Client: My target is a helix-turn-helix domain-containing protein from the Terrabacteria group. Its site mixes hydrophobic patches with charged side chains, many acidic. How can an antibody Fv cover those patches without stranding charges away from water?

Target: MTQAPSSSEELLQVLNALASPHRLRIIAALAGSRVYVSQLARQLQMNRPLLYMHLQRLEAAGLVTGTLETTRDGSSVKYFELVPFVLSLTPEAITEAMRSPQSEQVETGGAGTGGPQSGGSGEDKS

Starting Fv: VH: QVQLVQSGAEVKKPGASVKVSCKASGYTFTDAVIHWVRQAPGQGLEWMGRIDPDNGFKKYAPRLQDRVTMTRDTSTSTVYMELSSLRSEDTAVYYCARYALGEIFDYWGQGTTVTVSS VL: DVVMTQSPLSLPVTLGQPASISCKSSQSLVHSSGSSYLHWFQQRPGQSPRRLIYKVSNRSSGVPDRFSGSGSGTDFTLKISRVEAEDVGVYYCMQHLRGPATFGQGTRLEIK

Predicted starting complex, target first:
């Protein structure tokens, strides 16, 4: 069930996703069960555009997942739920992540161009 | 309306590289992750990797990680997939597809045919 | 990698009759939250794939209600209650729970 990040990009993606009070509050709100977006917005007192932006960042890192349901009257509602995770963050885990071939491919591409870019990794839960 | 428009067909020799583009429109570019999937002639679908345009974070299929590079340009709302050291078995149609807010692969590009022949 | 095995690989069907496609995974696709990460795509001749159903049973927008998905764990099914001519194409199941996302081999549906 648990998987340590296998590259520095995977580690950075998870750490980046968790580095927000809003996103930590979202994770805490989802700890017990799935929650509809309307309920989550009310519980967290967060407007929907801001909530969706944070949910997308969490989902891109593989920490939550959303589901769109069609109600009986034809409208659509969405709920989110946690993707359970365990993060063991130790000097050994960091050292191992820095040895990944993908970590060694980080580029320092030119500013504001379509040139080489560094950063984010793919979903480690995919 | 959401659209993913890809660059045109490419013919390459073995050992070369190809860079395929995928231009997104109809939504905020950084609000969705872009995945790449390829399909060899007469065969099924193979996932290649993904890139998050918001921060540039990427993950590649282990089989391809030594040869594939994904990048993005937020100013043109475009994602790129580059595959190096091409072989004949890389002949395929390459698709981009998006994943946003639980909507896995809800929109696909039109596909880019890459032919690798000597 | 999680291996996705579809059956049948070729499915000739008479117009108006039901069709059923099986997809089996080599590992459970049930996430501990109860959600299953199994999806279905349709590829009509000469076209890009189109998502039909995601997370087992959730029909995509614009997909007719004659399409339905079911299953859990390692065994999943796509059903078409009444096959129409426009349903000709190849159907793929896909998982994205573990490791690289993987697809089934495809099931080619034809009108006989």
């Amino acid at each position: 069930m648990t998987q340590a990040p296998s590259s520095s990009e995977e580690l950075l993606q998870v750490l980046n996703a968790l580095a927000s009070p809003h996103r930590l509050r979202i994770i805490a709100a989802l700890a017990g069960s799935r929650v509809y977006v309307s309920q989550l917005a009310r519980q967290l007192q967060m407007n929907r555009p801001l909530l969706y932006m944070h949910l997308q960042r969490l989902e891109a890192a593989g920490l939550v997942t959303g589901t769109l349901e069609t109600t009986r009257d034809g409208s659509s509602v969405k709920y989110f739920e946690l993707v359970p995770f365990v993060l063991s963050l130790t000097p050994e885990a960091i050292t191992e992540a820095m040895r990944s071939p993908q970590s060694e491919q980080v580029e320092t591409g030119g500013a504001g161009t379509g040139g080489p870019q560094s950063g984010g990794s793919g979903e480690d839960k995919s | 309306q959401v659209q993913l428009v890809q660059s045109g067909a490419e013919v390459k020799k073995p050992g070369a590289s190809v860079k395929v583009s995928c231009k997104a429109s109809g939504y905020t570019f950084t609000d969705a992750v872009i995945h790449w999937v390829r399909q060899a002639p007469g065969q099924g679908l193979e996932w290649m990797g993904r890139i998050d345009p918001d921060n540039g974070f990427k993950k590649y299929a282990p089989r391809l990680q030594d040869r594939v590079t994904m990048t993005r340009d937020t100013s043109t709302s475009t994602v790129y997939m580059e595959l190096s050291s091409l072989r004949s078995e890389d002949t395929a149609v390459y698709y981009c597809a998006r994943y946003a807010l639980g909507e896995i692969f809800d929109y696909w590009g039109q596909g880019t045919t890459v032919t690798v022949s000597s | 990698d999680v291996v996705m095995t579809q059956s049948p690989l070729s499915l000739p069907v008479t117009l108006g009759q039901p069709a059923s496609i099986s997809c089996k995974s080599s590992q459970s696709l049930v996430h501990s939250s109860g959600s299953s990460y199994l999806h279905w795509f349709q590829q009509r001749p000469g076209q890009s794939p189109r998502r039909l159903i995601y997370k087992v049973s959730n029909r995509s927008s614009g997909v007719p209600d004659r399409f339905s998905g079911s299953g859990s764990g390692t065994d999943f099914t796509l059903k078409i209650s009444r096959v129409e001519a426009e349903d000709v194409g190849v159907y793929y199941c896909m998982q994205h729970l573990r490791g690289p996302a993987t697809f089934g081999q495809g099931t080619r549906l034809e009108i006989k």

Consultant: The variants let us compare options. Their structures and outcomes are all computed, and only experiments could confirm them. Numbering is sequential along each chain, with binder residues marked VH or VL.

Client: What does VH F57H do?

Consultant: It ranks far lower than the start. VH Phe57, in CDR-H2, lies against the target's helical Leu12, Gln13 and Asn16, while the mutant cannot be placed reliably. Smaller, more polar histidine probably covers that surface poorly.

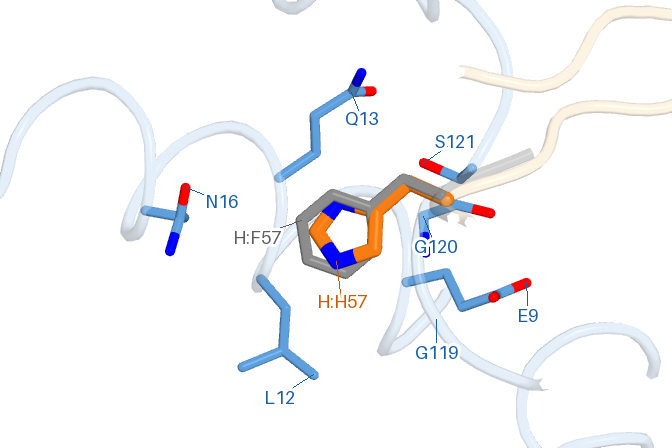
VH F57H overlaid near target Leu12, Gln13 and Asn16, with the old side chain gray, the new orange and target residues blue. Each close-up shows one of several predicted models, with close polar atoms joined by dashes; only those that persist from model to model count as bonds in the text.

Client: And VL G99D?

Consultant: By the model, it is much less likely to bind. VL Gly99, in CDR-L3, has no consistent target contact, yet with aspartate the docking becomes uncertain. Contacts don't explain this, though added negative charge may be unwelcome.

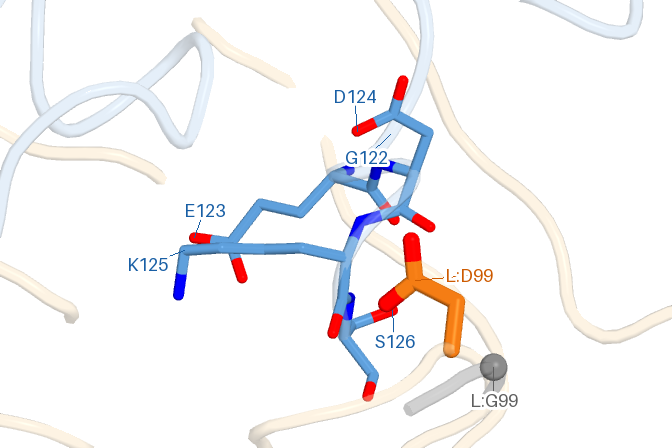
VL G99D overlaid near target Glu123, Asp124 and Lys125.

Client: What about VL H31L?

Consultant: It ranks higher and becomes the running best. In CDR-L1, VL His31 rests on target Val83, whereas leucine meets target Glu81. As the pose shifts, VL Tyr37 gains a hydrogen bond to that glutamate and VL Lys55 settles against target Thr67. Leucine may seat the loop better along the strands.

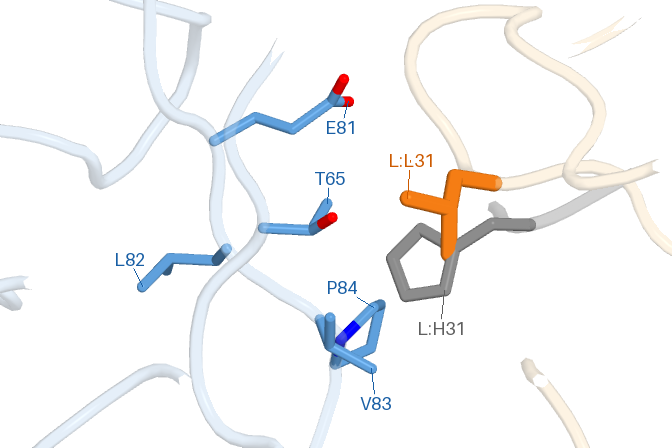
VL H31L with target Thr65, Glu81 and Val83.

Client: VH Y99R with VL S35H/G99S?

Consultant: Together they are expected to hurt badly. Replacing VH Tyr99 adds a salt bridge to its neighbour, target Glu59. VL His35 gains hydrogen bonds to target Arg34 and Tyr79, while VL Ser99 finds no lasting partner. However, VH Asp52 loses its salt bridge to target Arg57, and VH Leu101 its backbone bond to target Glu59. The new polar contacts apparently cannot repay the rearrangement.

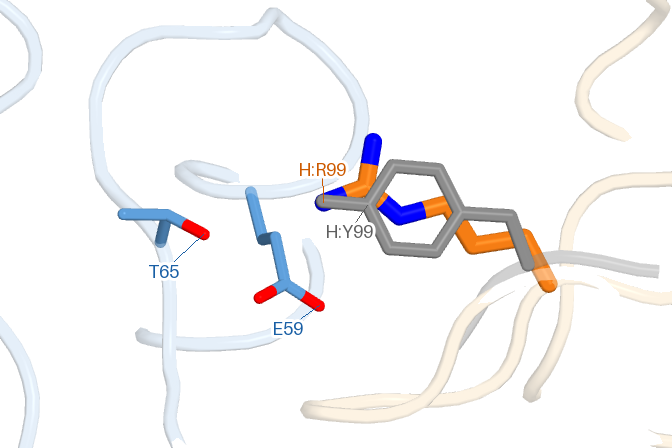
VH Y99R with target Glu59 and Thr65.

Client: How does VH K58S fare?

Consultant: It ranks about level and is not kept. VH Lys58 only grazes target Glu9, whereas the serine forms a backbone hydrogen bond with it. VL Ser35 gains a bond to target Glu81, but VH Phe57 leaves target Asn16, so gains and losses may cancel.

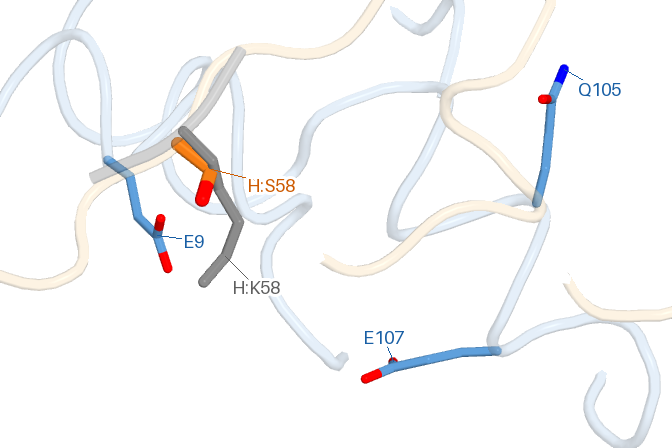
VH K58S with target Glu9, Gln105 and Glu107.

Client: And VL S33D?

Consultant: It is predicted to bind far worse. VL Ser33 hydrogen-bonds to target Glu81, and aspartate leaves no dependable complex. Swapping a hydroxyl donor for a carboxylate probably turns attraction into repulsion.

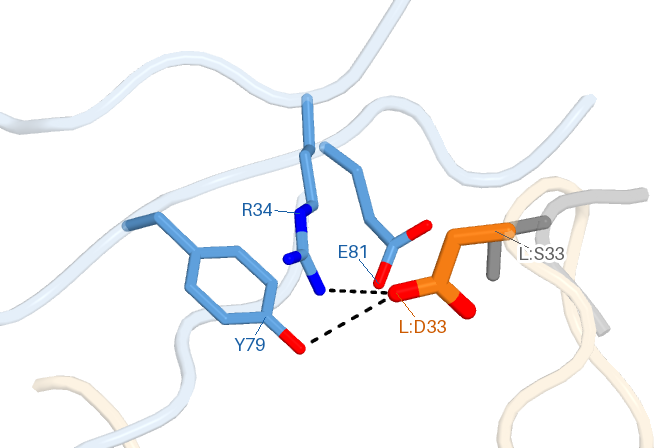
VL S33D with target Arg34, Tyr79 and Glu81.

Client: VH D54E/E103Q with VL S33G?

Consultant: This mutant ranks lower. VH Glu54 still touches target Arg57 but lacks aspartate's salt bridge, VH Gln103 drops a faint contact with target Lys78, and VL Gly33 loses serine's bond to target Glu81. VH Leu101 also loses its backbone bond to target Lys78. No single loss can be blamed.

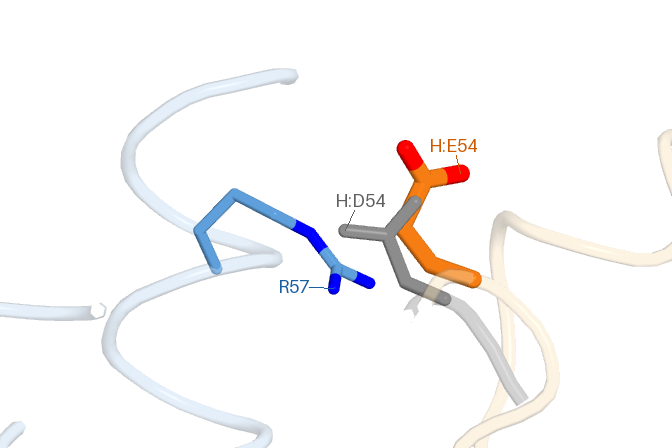
VH D54E with target Arg57.

Client: What about VH G56A/G102R with VL S33V?

Consultant: It ranks far lower, with no trustworthy placement. VH Gly56 is peripheral, but VH Gly102 bonds through its backbone to target Glu59, where arginine may not fit. Valine also removes the hydroxyl serving target Glu81. Any of these could contribute.

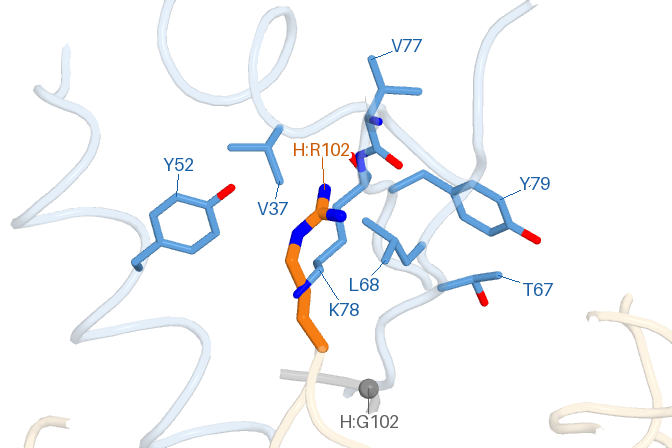
VH G102R overlaid near target Tyr52, Leu68 and Lys78.

Client: VH L101F?

Consultant: Predicted binding is much worse. VH Leu101, in CDR-H3, nestles among target Tyr52, Leu55, Gln56 and Phe80. Phenylalanine keeps the backbone hydrogen bonds but packs against only the tyrosine, and VL Tyr37 loses its bond to target Glu81. This largely hydrophobic pocket seems unsuited to a broad, rigid ring.

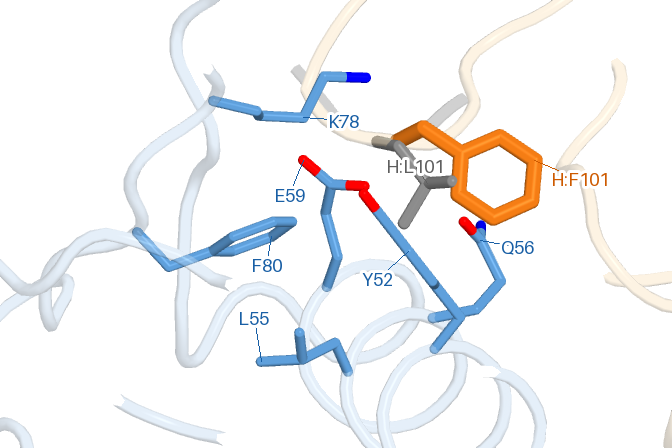
VH L101F with target Tyr52, Leu55, Gln56 and Phe80.

Client: And VH A32F/L101I with VL S60A?

Consultant: That combination is expected to hurt greatly, and its binding geometry is unresolved. VH Ala32 just brushes target Gln56, and VL Ser60 has no regular contact. Phenylalanine could crowd the interface, or isoleucine's earlier branching could misfit leucine's pocket, but these effects aren't separated.

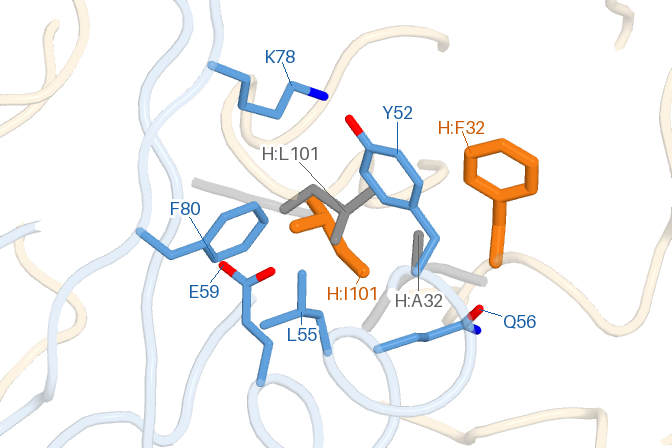
VH A32F/L101I with target Tyr52, Leu55, Gln56 and Phe80.

Client: VH D54F with VL S60A/G99L?

Consultant: The ranking is essentially unchanged, so the running best stays. VH Phe54 lies against target Arg57 without the salt bridge, and neither new VL residue engages steadily. VL Leu31 and Tyr37 lose contact with target Glu81. That salt bridge looks dispensable, and VL position 99 apparently has room for an uncharged side chain.

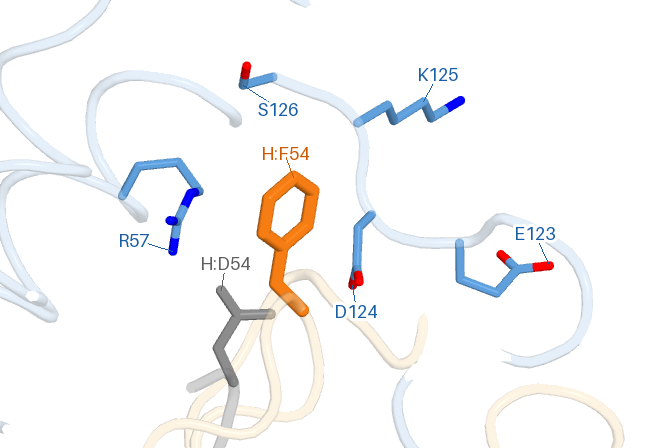
VH D54F with target Arg57 and residues Glu123 to Ser126.

Client: What does VH D54Y do?

Consultant: It is predicted to bind better, joining VL H31L in the running best. Tyrosine gives up the salt bridge but stays against target Arg57, and VL Ser35 gains a bond to target Glu81 as the pose adjusts. An aromatic face plausibly suits arginine's flat, charged group, especially with VH Asp52 already supplying a countercharge.

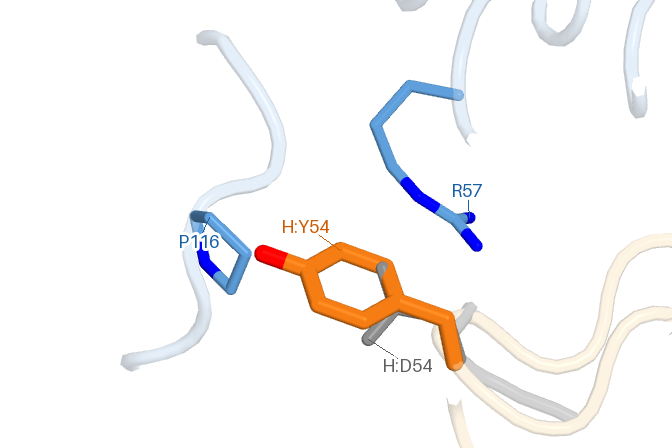
VH D54Y with target Arg57 and Pro116.

Client: And VL S32T/Y37S/L97V?

Consultant: This ranks higher, and all three enter the running best. Unlike the serine, VL Thr32 leans on target Leu82 and pairs with it backbone to backbone. VL Ser37 gives up tyrosine's contacts with target Thr65 and Glu81, while VL Val97 retains leucine's contact with target Val83. VH Tyr99 gains a bond to target Thr65, though VH Leu101 loses backbone bonds to target Gln56 and Glu59. Strand pairing may help, but credit belongs to the set.

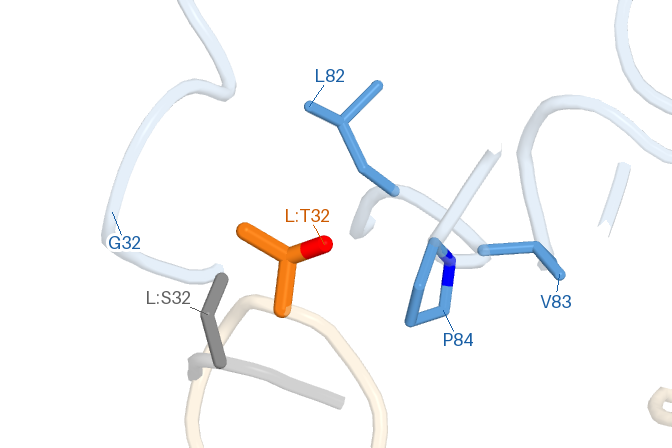
VL S32T overlaid near target Leu82, Val83 and Pro84.

Client: VH D52F/F57R with VL L31V?

Consultant: The model makes binding far less likely and finds no convincing arrangement. VH Asp52's salt bridge to target Arg57 is removed, a charge replaces the ring covering target Leu12, and VL Leu31, which spans target Thr65, Glu81 and Val83, is shortened. Each is a plausible cost.

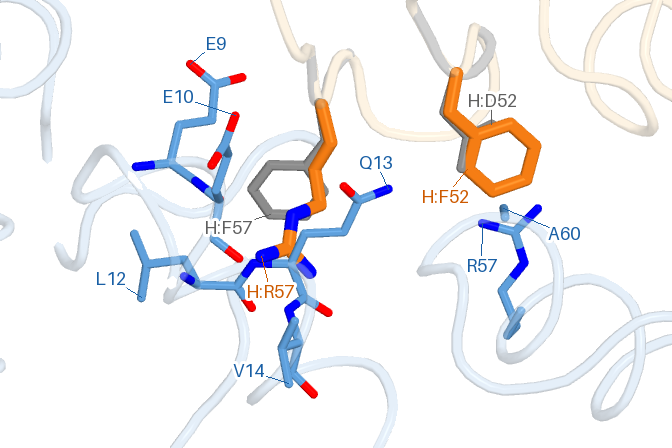
VH D52F/F57R overlaid near target Glu9, Leu12, Gln13 and Arg57.

Client: How about VH T30Q/R50M with VL H96W?

Consultant: It ranks much lower, and its placement is uncertain. Methionine cannot reproduce VH Arg50's hydrogen bonds to target Gln13 and the target Ala60 backbone. VH Thr30 and VL His96 make only glancing contacts, but their larger replacements could also interfere.

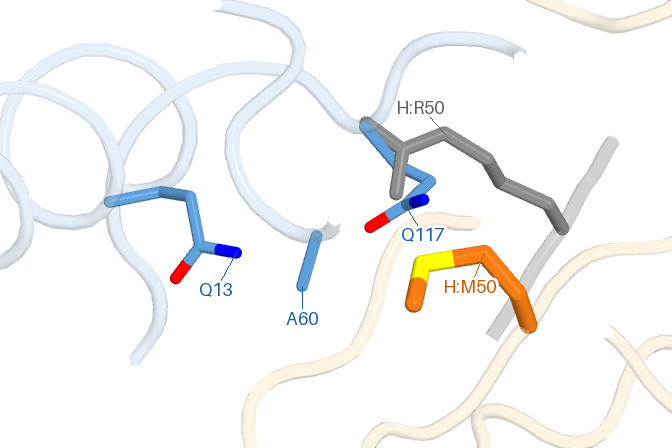
VH R50M with target Gln13 and Ala60.

Client: Which design is best overall?

Consultant: The one carrying VH D54Y and VL H31L/S32T/Y37S/L97V. It ranks far higher than the start, with a confidently predicted interface.

Its sequence: VH: QVQLVQSGAEVKKPGASVKVSCKASGYTFTDAVIHWVRQAPGQGLEWMGRIDPYNGFKKYAPRLQDRVTMTRDTSTSTVYMELSSLRSEDTAVYYCARYALGEIFDYWGQGTTVTVSS VL: DVVMTQSPLSLPVTLGQPASISCKSSQSLVLTSGSSSLHWFQQRPGQSPRRLIYKVSNRSSGVPDRFSGSGSGTDFTLKISRVEAEDVGVYYCMQHVRGPATFGQGTRLEIK

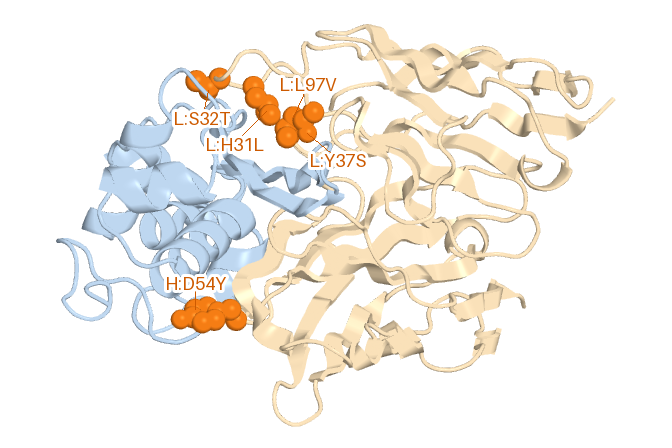
The whole complex, with the target pale blue, the binder pale orange and side chains differing from the start as orange spheres.

Client: So what does this target want?

Consultant: The predictions favor VH Leu101 in the pocket of target Tyr52, Leu55 and Phe80, VH Phe57 over target Leu12, and VH Tyr54 against target Arg57. They retain VH Arg50 as a hydrogen-bond donor, VH Asp52 as a countercharge, and VH Tyr99 and Gly102 beside target Glu59, although none of these four is varied alone.

Along the strands, they favor hydrophobic VL Leu31, small hydroxyls at VL Ser33 and Ser35 for target Glu81, and VL Thr32 beside target Leu82, accompanied by VL Ser37 and Val97. They disfavor aspartate at VL positions 33 and 99, histidine at VH position 57, and phenylalanine at VH position 101.